The target is an antibiotic biosynthesis monooxygenase family protein from Mycobacterium kansasii.

Target sequence: MATLHIEHQISDIDTWLQAFSTFAPARKQAGVSETHVWQPDDDPHYVVIHLRFPTASAVSDFRTFLREHVWSTPEASPALVGTPTALVLNEVGHDSTT

Starting nanobody, numbered sequentially along the chain: QVQLVESGGGSVQAGGSLRLSCAASGNIANLLAVGWFRQGPGKEREGVASINNFRNRIYYTDSVKGRFTISQDNAKNTIYLQMNSLKPEDTAMYFCAGGFSFKDGTLTESDFDYWGRGTQVTVSS

Predicted starting complex, target first:
């Protein structure tokens, strides 16, 4: 299991959410099992996204898809501001407190 | 969000040619896979041809190799199937499909997310 962490500025959350929903089929085809989208408490023009994948290769393929087919295309990413951060995360610690 | 509409079907004599077109109402440049499927009378739908833009691969089912050509024109937002040397067994409803498959050899229906309503091709002997 691997997680893709994405964060970047946006011009408008409603526009961004509409564009994000357009790629729900792509997330399904990539095998994404969990999708979490947040904004910082004090910044409505910023998003943080976590996507959970079954394998590292699925993460790599999806990040390549985003870079080459979505973020590089203004029509596919109409609310994108600046350059996204896209980090492949590996868990190095876990605390299952009771 | 993406609607696909096929055209160019019709009746033709064996050995003839037809060109199918598939117009998209959404932006197909972001689709990773585009393809054509067909369903003959009393048969299950089968894959005919596909382009995977993520893997840069073109795939054809064996019975159409050398006779059919799939192509994509992103400027016209259109997917084509050129069908040459048509045979009576090519008689079927032809469906355009699009999706976000990351896999090679995408002639499996589950790898496609959007479907057209189909256009009829009839090849008489």
């Amino acid at each position: 299991m691997a997680t893709l962490h994405i964060e970047h500025q946006i011009s408008d959350i409603d526009t961004w959410l509409q564009a994000f929903s357009t790629f729900a089929p792509a997330r399904k085809q990539a095998g994404v099992s969990e999708t979490h989208v947040w904004q910082p408490d004090d910044d409505p023009h910023y998003v943080v996204i976590h996507l959970r994948f079954p394998t590292a290769s699925a993460v790599s393929d999806f990040r390549t898809f985003l870079r080459e087919h979505v973020w590089s295309t203004p029509e596919a990413s109409p609310a994108l501001v600046g350059t996204p951060t896209a980090l492949v995360l590996n868990e190095v610690g876990h605390d299952s407190t009771t | 969000q993406v609607q696909l509409v096929e055209s160019g079907g019709g009746s033709v004599q064996a050995g003839g040619s037809l060109r199918l077109s598939c117009a998209a109402s959404g932006n197909i440049a972001n689709l990773l896979a585009v393809g054509w499927f067909r369903q003959g009378p009393g048969k299950e739908r089968e894959g005919v041809a596909s382009i995977n833009n993520f893997r840069n691969r073109i795939y054809y089912t064996d019975s159409v190799k050398g006779r059919f050509t799939i192509s994509q024109d992103n400027a016209k937002n259109t997917i084509y199937l050129q069908m040459n040397s048509l045979k009576p067994e090519d008689t079927a409803m032809y469906f355009c499909a699009g999706g976000f498959s990351f896999k090679d050899g995408t002639l499996t229906e589950s790898d496609f997310d959007y479907w057209g309503r189909g256009t009829q091709v009839t090849v008489s002997s």

All structures and binding outcomes here are computed predictions, and none has been measured.

Is predicted binding preserved, improved or reduced with alanine in place of the binder's Leu32? It is greatly reduced. Leu32, in CDR1, rests against the target's Phe65 and His69, whereas alanine only grazes Phe65. The binder's Phe102 also loses its contact with target Asp61. A methyl group is probably too short to cover the two rings that leucine reaches, and the starting design remains the running best.

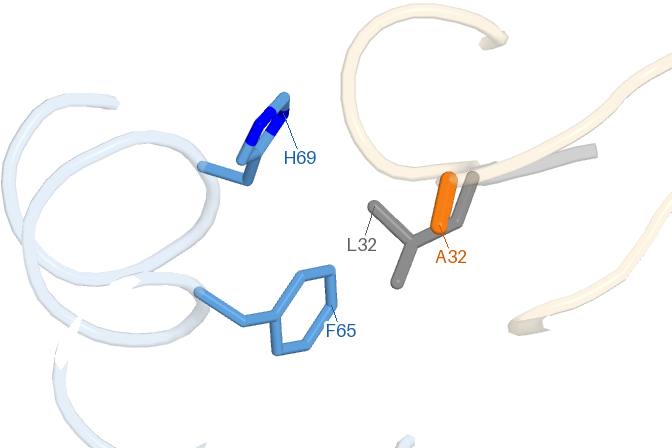
Alanine in place of Leu32 beside target Phe65 and His69, with the old side chain gray, the new one orange and target residues blue. Only one of the repeated predictions is pictured each time, with dashes for its possible hydrogen bonds; the discussion ignores those that don't recur across predictions.

Is the mutant with glutamate in place of Arg55 and methionine in place of Phe102 predicted to be a poorer binder than the running best? Yes, a poorer binder. Arg55, in CDR2, forms a salt bridge with target Asp61, while the negatively charged glutamate finds no lasting partner. In CDR3, methionine keeps Phe102's contacts with target Asp61, Phe62 and Phe65 but loses Gln29 and Ala30. Either loss could be responsible.

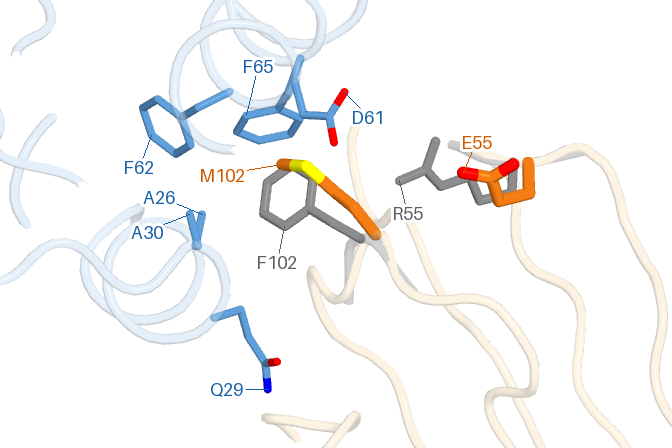
Glutamate in place of Arg55 and methionine in place of Phe102, with target Gln29, Ala30, Asp61, Phe62 and Phe65.

Are tyrosine in place of Phe102 and histidine in place of Tyr114 expected to increase the binder's affinity? No; a large decrease is expected, and the mutant cannot be placed reliably on the target. Phe102 sits between two helical stretches of the target, where an added hydroxyl may lack room or a hydrogen-bond partner. Tyr114, also in CDR3, only brushes target Thr22 and Pro25, but its replacement may contribute too.

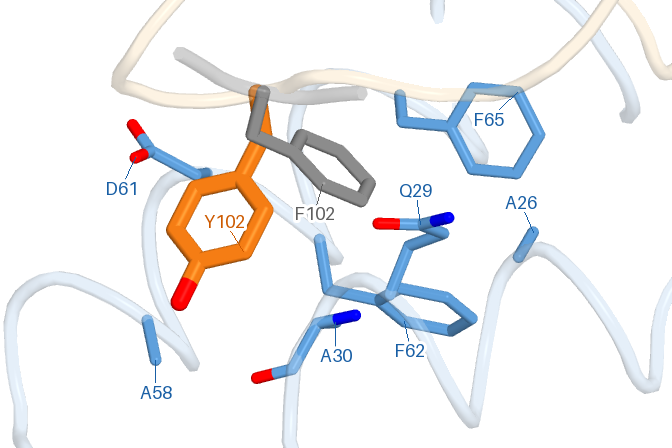
Tyrosine in place of Phe102, laid onto the earlier design's pose, with target Gln29, Ala30, Asp61, Phe62 and Phe65.

Does the mutant with glycine in place of Asn30 and tyrosine in place of Phe100 bind more tightly, as modelled, than the running best? Yes, more tightly, and both edits are carried forward. In CDR3, tyrosine keeps the old ring's contacts with target Phe23, Pro25, Ala26, Gln29 and Phe65. In CDR1, Asn30 lies against target Phe23, whereas glycine just skims Phe65 and His69. Nearby, binder Asn27 now meets target Thr22, and binder Ala29 meets target Glu75 and Ala76. Glycine may let the loop settle closer, though neither edit can be credited alone.

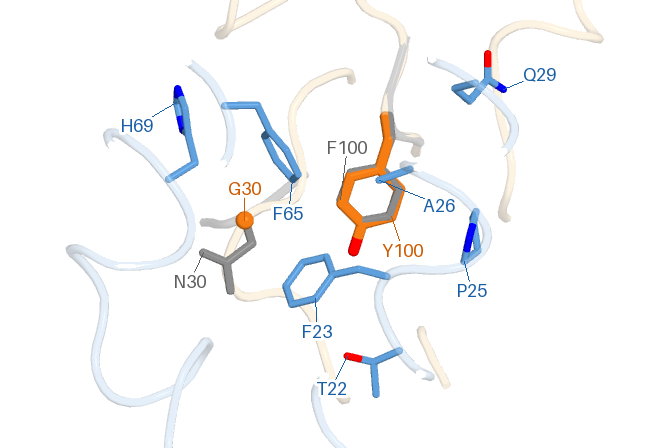
Glycine in place of Asn30 and tyrosine in place of Phe100, with target Phe23, Pro25, Ala26, Gln29, Phe65 and His69.

Is histidine in place of Asn53 predicted to render the binder less effective? No, more effective, and this mutant becomes the running best. Both side chains at this CDR2 position make only glancing contact with target His69, so the contacts do not explain the gain.

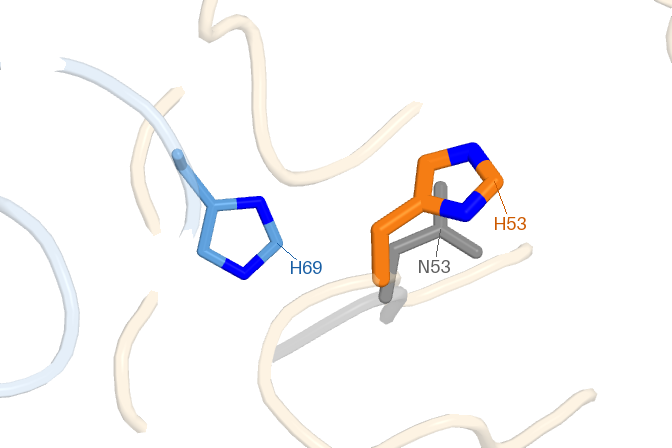
Histidine in place of Asn53, near target His69.

Does valine in place of the binder's Thr106 favour or disfavour computed binding? It strongly disfavours it. Neither residue at this CDR3 position holds a contact with the target, yet the binder shifts and its Ala29 loses touch with target Glu75. Valine resembles threonine in shape but lacks the hydroxyl, which may help hold the loop's conformation.

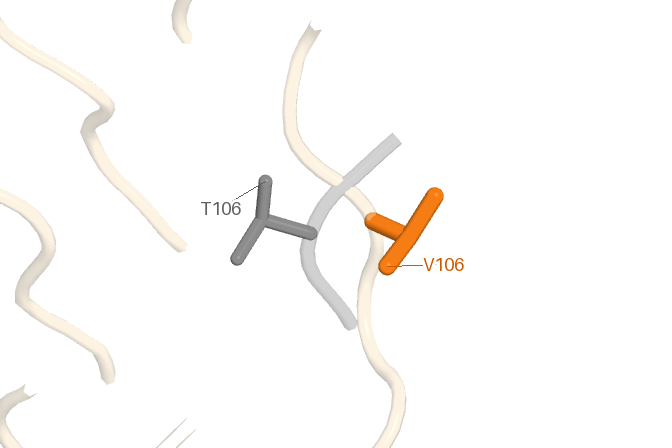
Valine in place of Thr106, with the old binder laid onto the new pose.

Is predicted binding preserved, improved or reduced when the binder has asparagine in place of Ala33 and glutamate in place of Gly105? It is improved, and both edits join the running best. Neither position 33 in CDR1 nor position 105 in CDR3 has a persistent target contact before or after. An effect on loop shape is possible, but the contacts offer no explanation and do not tell the two edits apart.

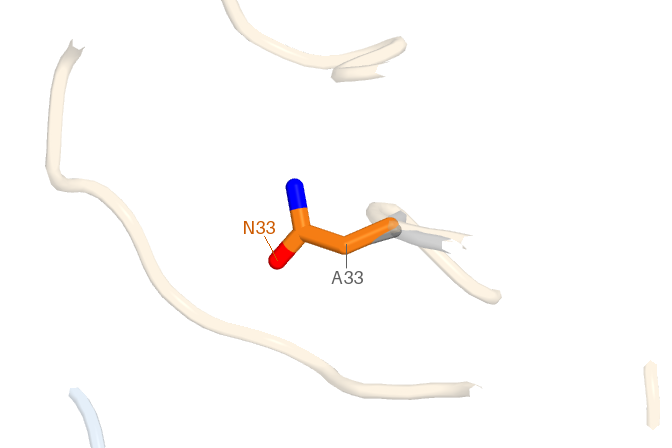
Asparagine in place of the binder's Ala33.

Is the mutant with glycine in place of Arg55 expected to be a poorer binder than the running best? Yes, a far poorer one, with no dependable binding pose. Glycine cannot form the salt bridge to target Asp61. However, the earlier mutant with glutamate here also loses that bridge and still docks, so glycine probably carries a further cost, perhaps by loosening CDR2.

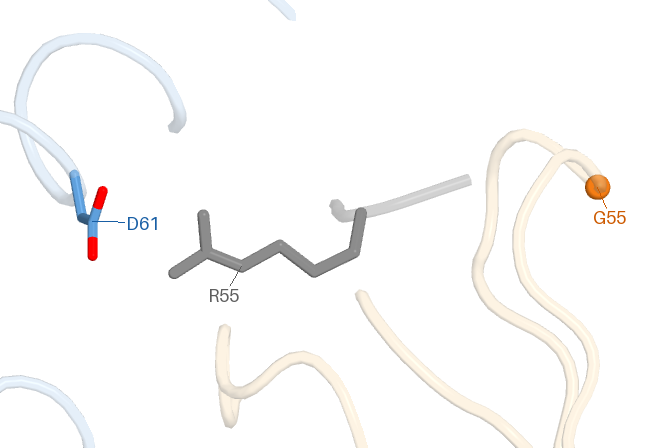
Glycine in place of Arg55, laid onto the earlier design's pose, with target Asp61.

Are glycine in place of Leu32 and isoleucine in place of Ser110 expected to raise the binder's affinity? No; a steep fall is expected, and the mutant's position on the target becomes uncertain. Glycine removes the side chain that covers target Phe65 and His69, while the CDR3 edit alters a residue that makes a backbone hydrogen bond to target Gln29. The earlier alanine mutant suggests that losing Leu32 could be enough, leaving isoleucine's effect unknown.

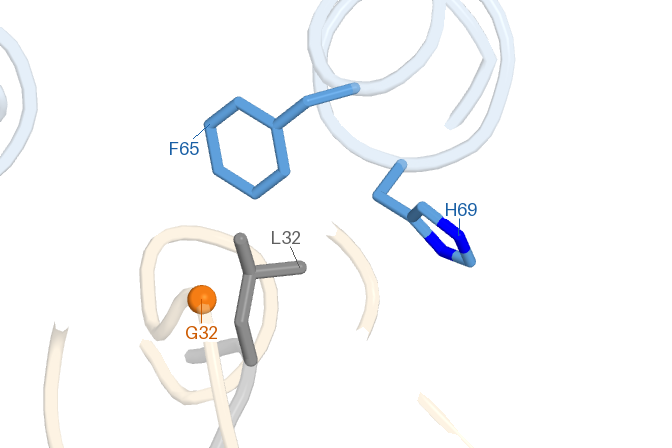
Glycine in place of Leu32, with target Phe65 and His69.

Is the mutant with threonine in place of Ile58 predicted to bind more tightly than the running best? No, about as tightly, and the edit is not kept. This CDR2 position has no regular contact with the target in either form, which probably explains why a smaller, more polar side chain is tolerated.

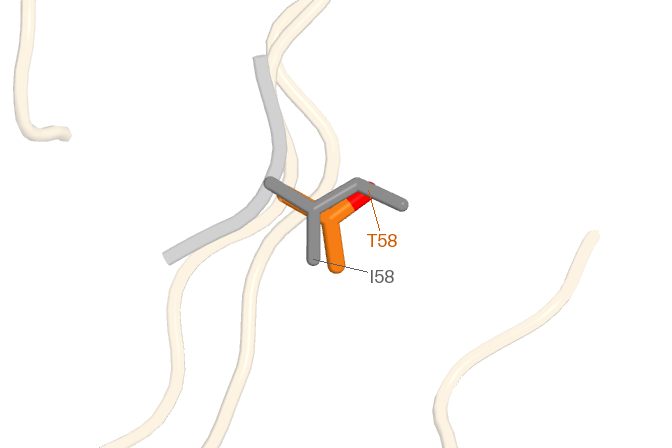
Threonine in place of the binder's Ile58.

Does phenylalanine in place of Tyr114 render the binder less effective, as modelled? No; it is about equally effective, and the running best keeps tyrosine. Tyrosine lightly touches target Thr22 and Pro25, while phenylalanine sits more firmly on Pro25. The hydroxyl seems dispensable, and the closer contact brings no evident gain.

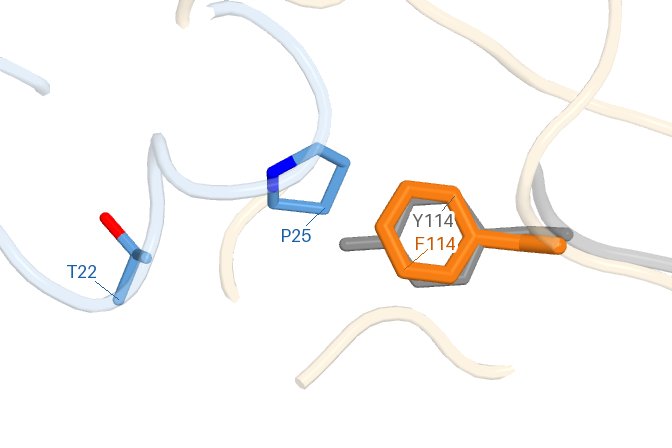
Phenylalanine in place of Tyr114, with target Thr22 and Pro25.

Do leucine in place of the binder's Phe54 and phenylalanine in place of its Tyr100 favour or disfavour predicted binding? They heavily disfavour it. Phe54, in CDR2, lies across target Asp61, Thr64 and Phe65; leucine gives these up and merely grazes His69. Phenylalanine at 100 retains tyrosine's contacts with target Phe23, Pro25, Ala26 and Phe65, and adds Gln29, which tyrosine no longer presses against in the running best. The lost ring at 54 is therefore the likelier cause, although that edit is not tested alone.

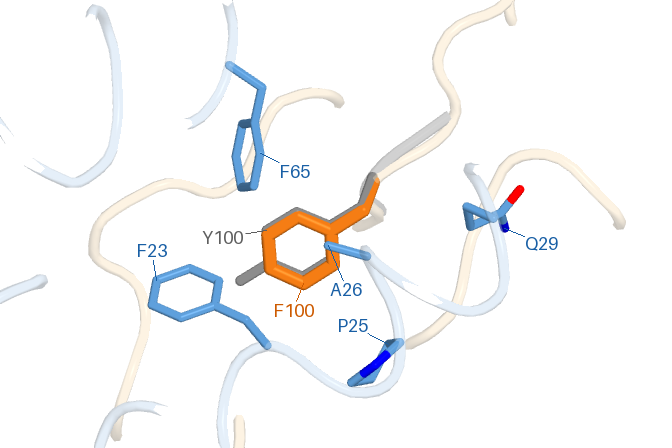
Phenylalanine in place of Tyr100, with target Phe23, Pro25, Ala26, Gln29 and Phe65.

Is computed binding preserved, improved or reduced with asparagine in place of Phe102 and leucine in place of Tyr114 in the binder? It is sharply reduced, and no credible arrangement of the complex emerges. Small, polar asparagine is probably a poor substitute for a ring lodged against target Ala30, Phe62 and Phe65. Leucine also removes the aromatic ring near target Pro25, so the two effects cannot be separated.

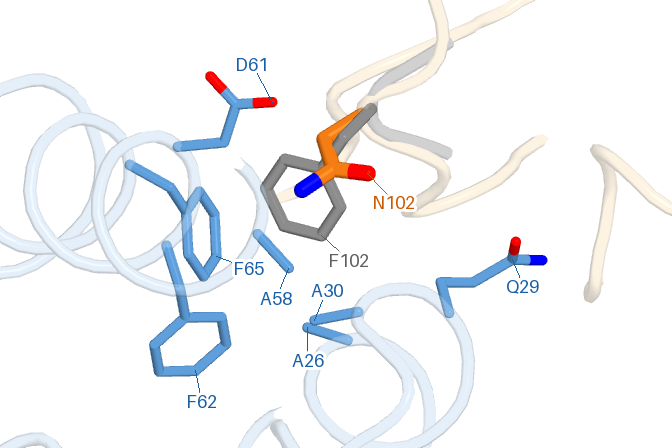
Asparagine in place of Phe102, laid onto the earlier design's pose, with target Gln29, Ala30, Asp61, Phe62 and Phe65.

Is the mutant with serine in place of Asp113 predicted to be a poorer binder than the running best? Yes, much poorer. Asp113, in CDR3, nestles against target Pro25 and Gln29 and hydrogen-bonds to Gln29. Serine keeps a hydrogen bond but loses the packing. That bond alone is apparently insufficient, and aspartate's greater size or its charge may matter.

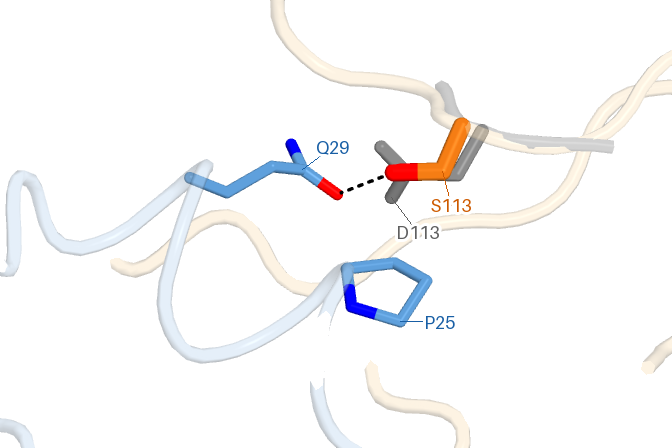
Serine in place of Asp113, with target Pro25 and Gln29.

Is threonine in place of Tyr100 expected to increase the binder's affinity? No; a large decrease is expected, with no trustworthy placement on the target. Tyr100 spans target Phe23, Pro25 and Ala26 on one helical stretch and Phe65 on the other. Threonine also has a hydroxyl, but its short, branched side chain probably cannot bridge that surface.

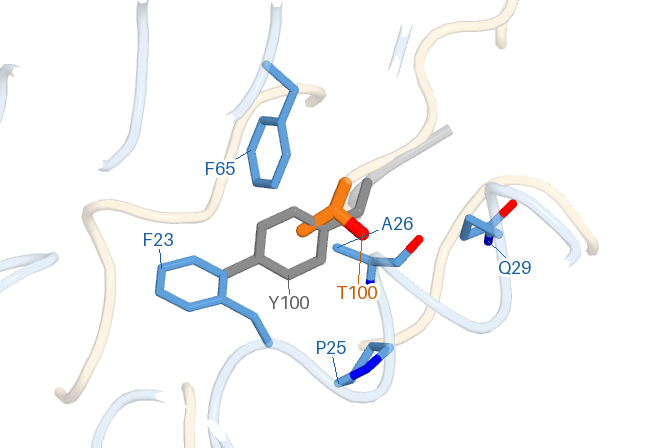
Threonine in place of Tyr100, laid onto the earlier design's pose, with target Phe23, Pro25, Ala26, Gln29 and Phe65.

Does the mutant with leucine in place of Phe102 bind more tightly, as modelled, than the running best? No, less tightly. Leucine maintains contact with target Asp61, Phe62 and Phe65 but loses Gln29 and Ala30, just as methionine does. An aliphatic side chain seems to satisfy one side of this site, while the phenyl ring reaches both.

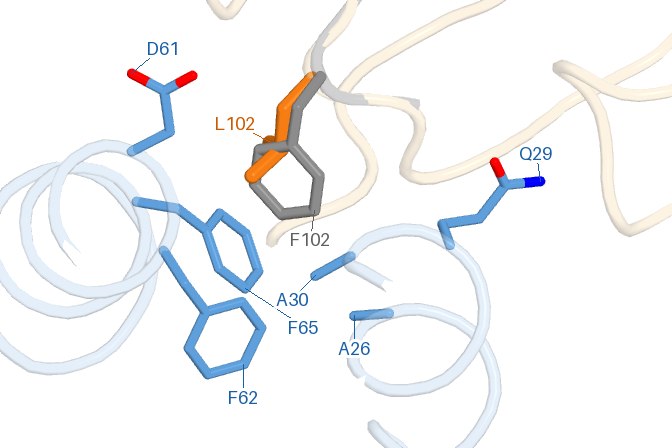
Leucine in place of Phe102, with target Gln29, Ala30, Asp61, Phe62 and Phe65.

Is histidine in place of Tyr100 predicted to render the binder less effective? Yes, far less effective. Histidine contacts target Pro25, Ala26 and Gln29 but loses Phe23 and Phe65. Together with the threonine mutant, this suggests that the position needs a ring large and hydrophobic enough to engage those phenylalanines.

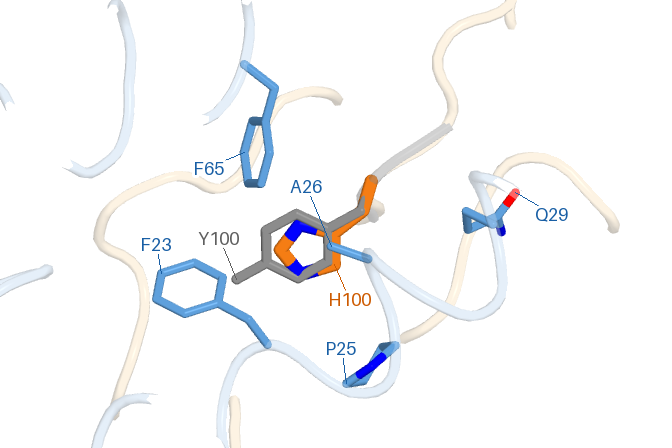
Histidine in place of Tyr100, with target Phe23, Pro25, Ala26, Gln29 and Phe65.

Do isoleucine in place of the binder's Ser101 and aspartate in place of its Tyr114 favour or disfavour predicted binding? They strongly disfavour it, leaving the binding pose unresolved. The original residues make only light contacts, Ser101 with target Gln29 and Tyr114 with target Thr22 and Pro25, which hardly account for so large a loss. Isoleucine might crowd the loop between binder Tyr100 and Phe102, or aspartate might place an unwelcome charge beside binder Asp113.

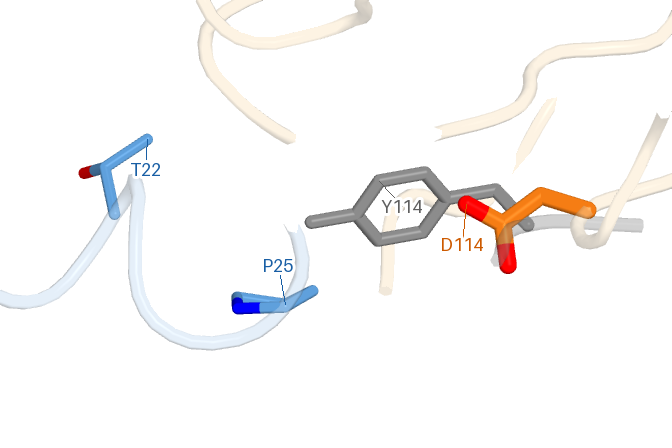
Aspartate in place of Tyr114, with target Thr22 and Pro25.

The best design overall carries glycine in place of Asn30, asparagine in place of Ala33, histidine in place of Asn53, tyrosine in place of Phe100 and glutamate in place of Gly105. It is predicted to bind far better than the starting nanobody, and its interface is modelled with confidence.

Its sequence is: QVQLVESGGGSVQAGGSLRLSCAASGNIAGLLNVGWFRQGPGKEREGVASINHFRNRIYYTDSVKGRFTISQDNAKNTIYLQMNSLKPEDTAMYFCAGGYSFKDETLTESDFDYWGRGTQVTVSS

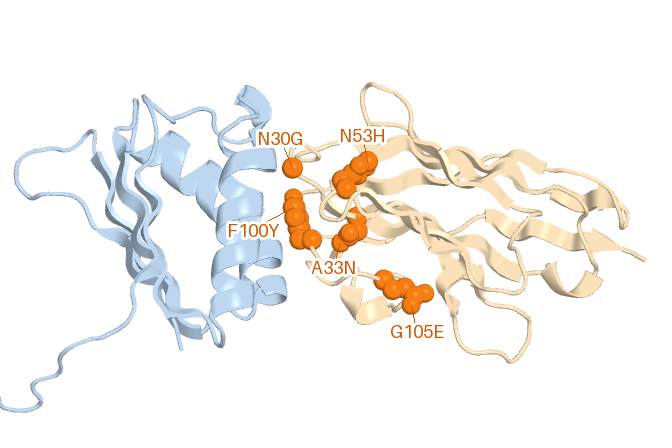
The whole final complex, with the target pale blue, the binder pale orange and the side chains that differ from the start as orange spheres.

The predictions favour a binder that sets large aromatic side chains across the target's helical surfaces around Phe23 to Ala30 and Asp61 to His69. Binder position 100 suits tyrosine or phenylalanine, and position 102 does best with phenylalanine; both reach from one surface to the other. Binder Leu32 and, less certainly, Phe54 complete the hydrophobic cover around target Phe65. The favoured polar contacts are binder Arg55's salt bridge with target Asp61 and binder Asp113's fit against target Pro25 and Gln29, with a backbone hydrogen bond from binder Ser110 to that glutamine also retained. In CDR1, the best design has Gly30, with Asn27 against target Thr22 and Ala29 against target Glu75 and Ala76.

In the binder, the predictions argue against shortening Leu32 or Asp113, putting glycine at 55, using a smaller polar residue at 100, or giving up the phenyl ring at 102. Threonine at 58 and phenylalanine at 114 are tolerated. Positions with little or no target contact still deserve care: Thr106, His53 and the pair of Asn33 and Glu105 are all worth keeping, although direct contacts do not show why.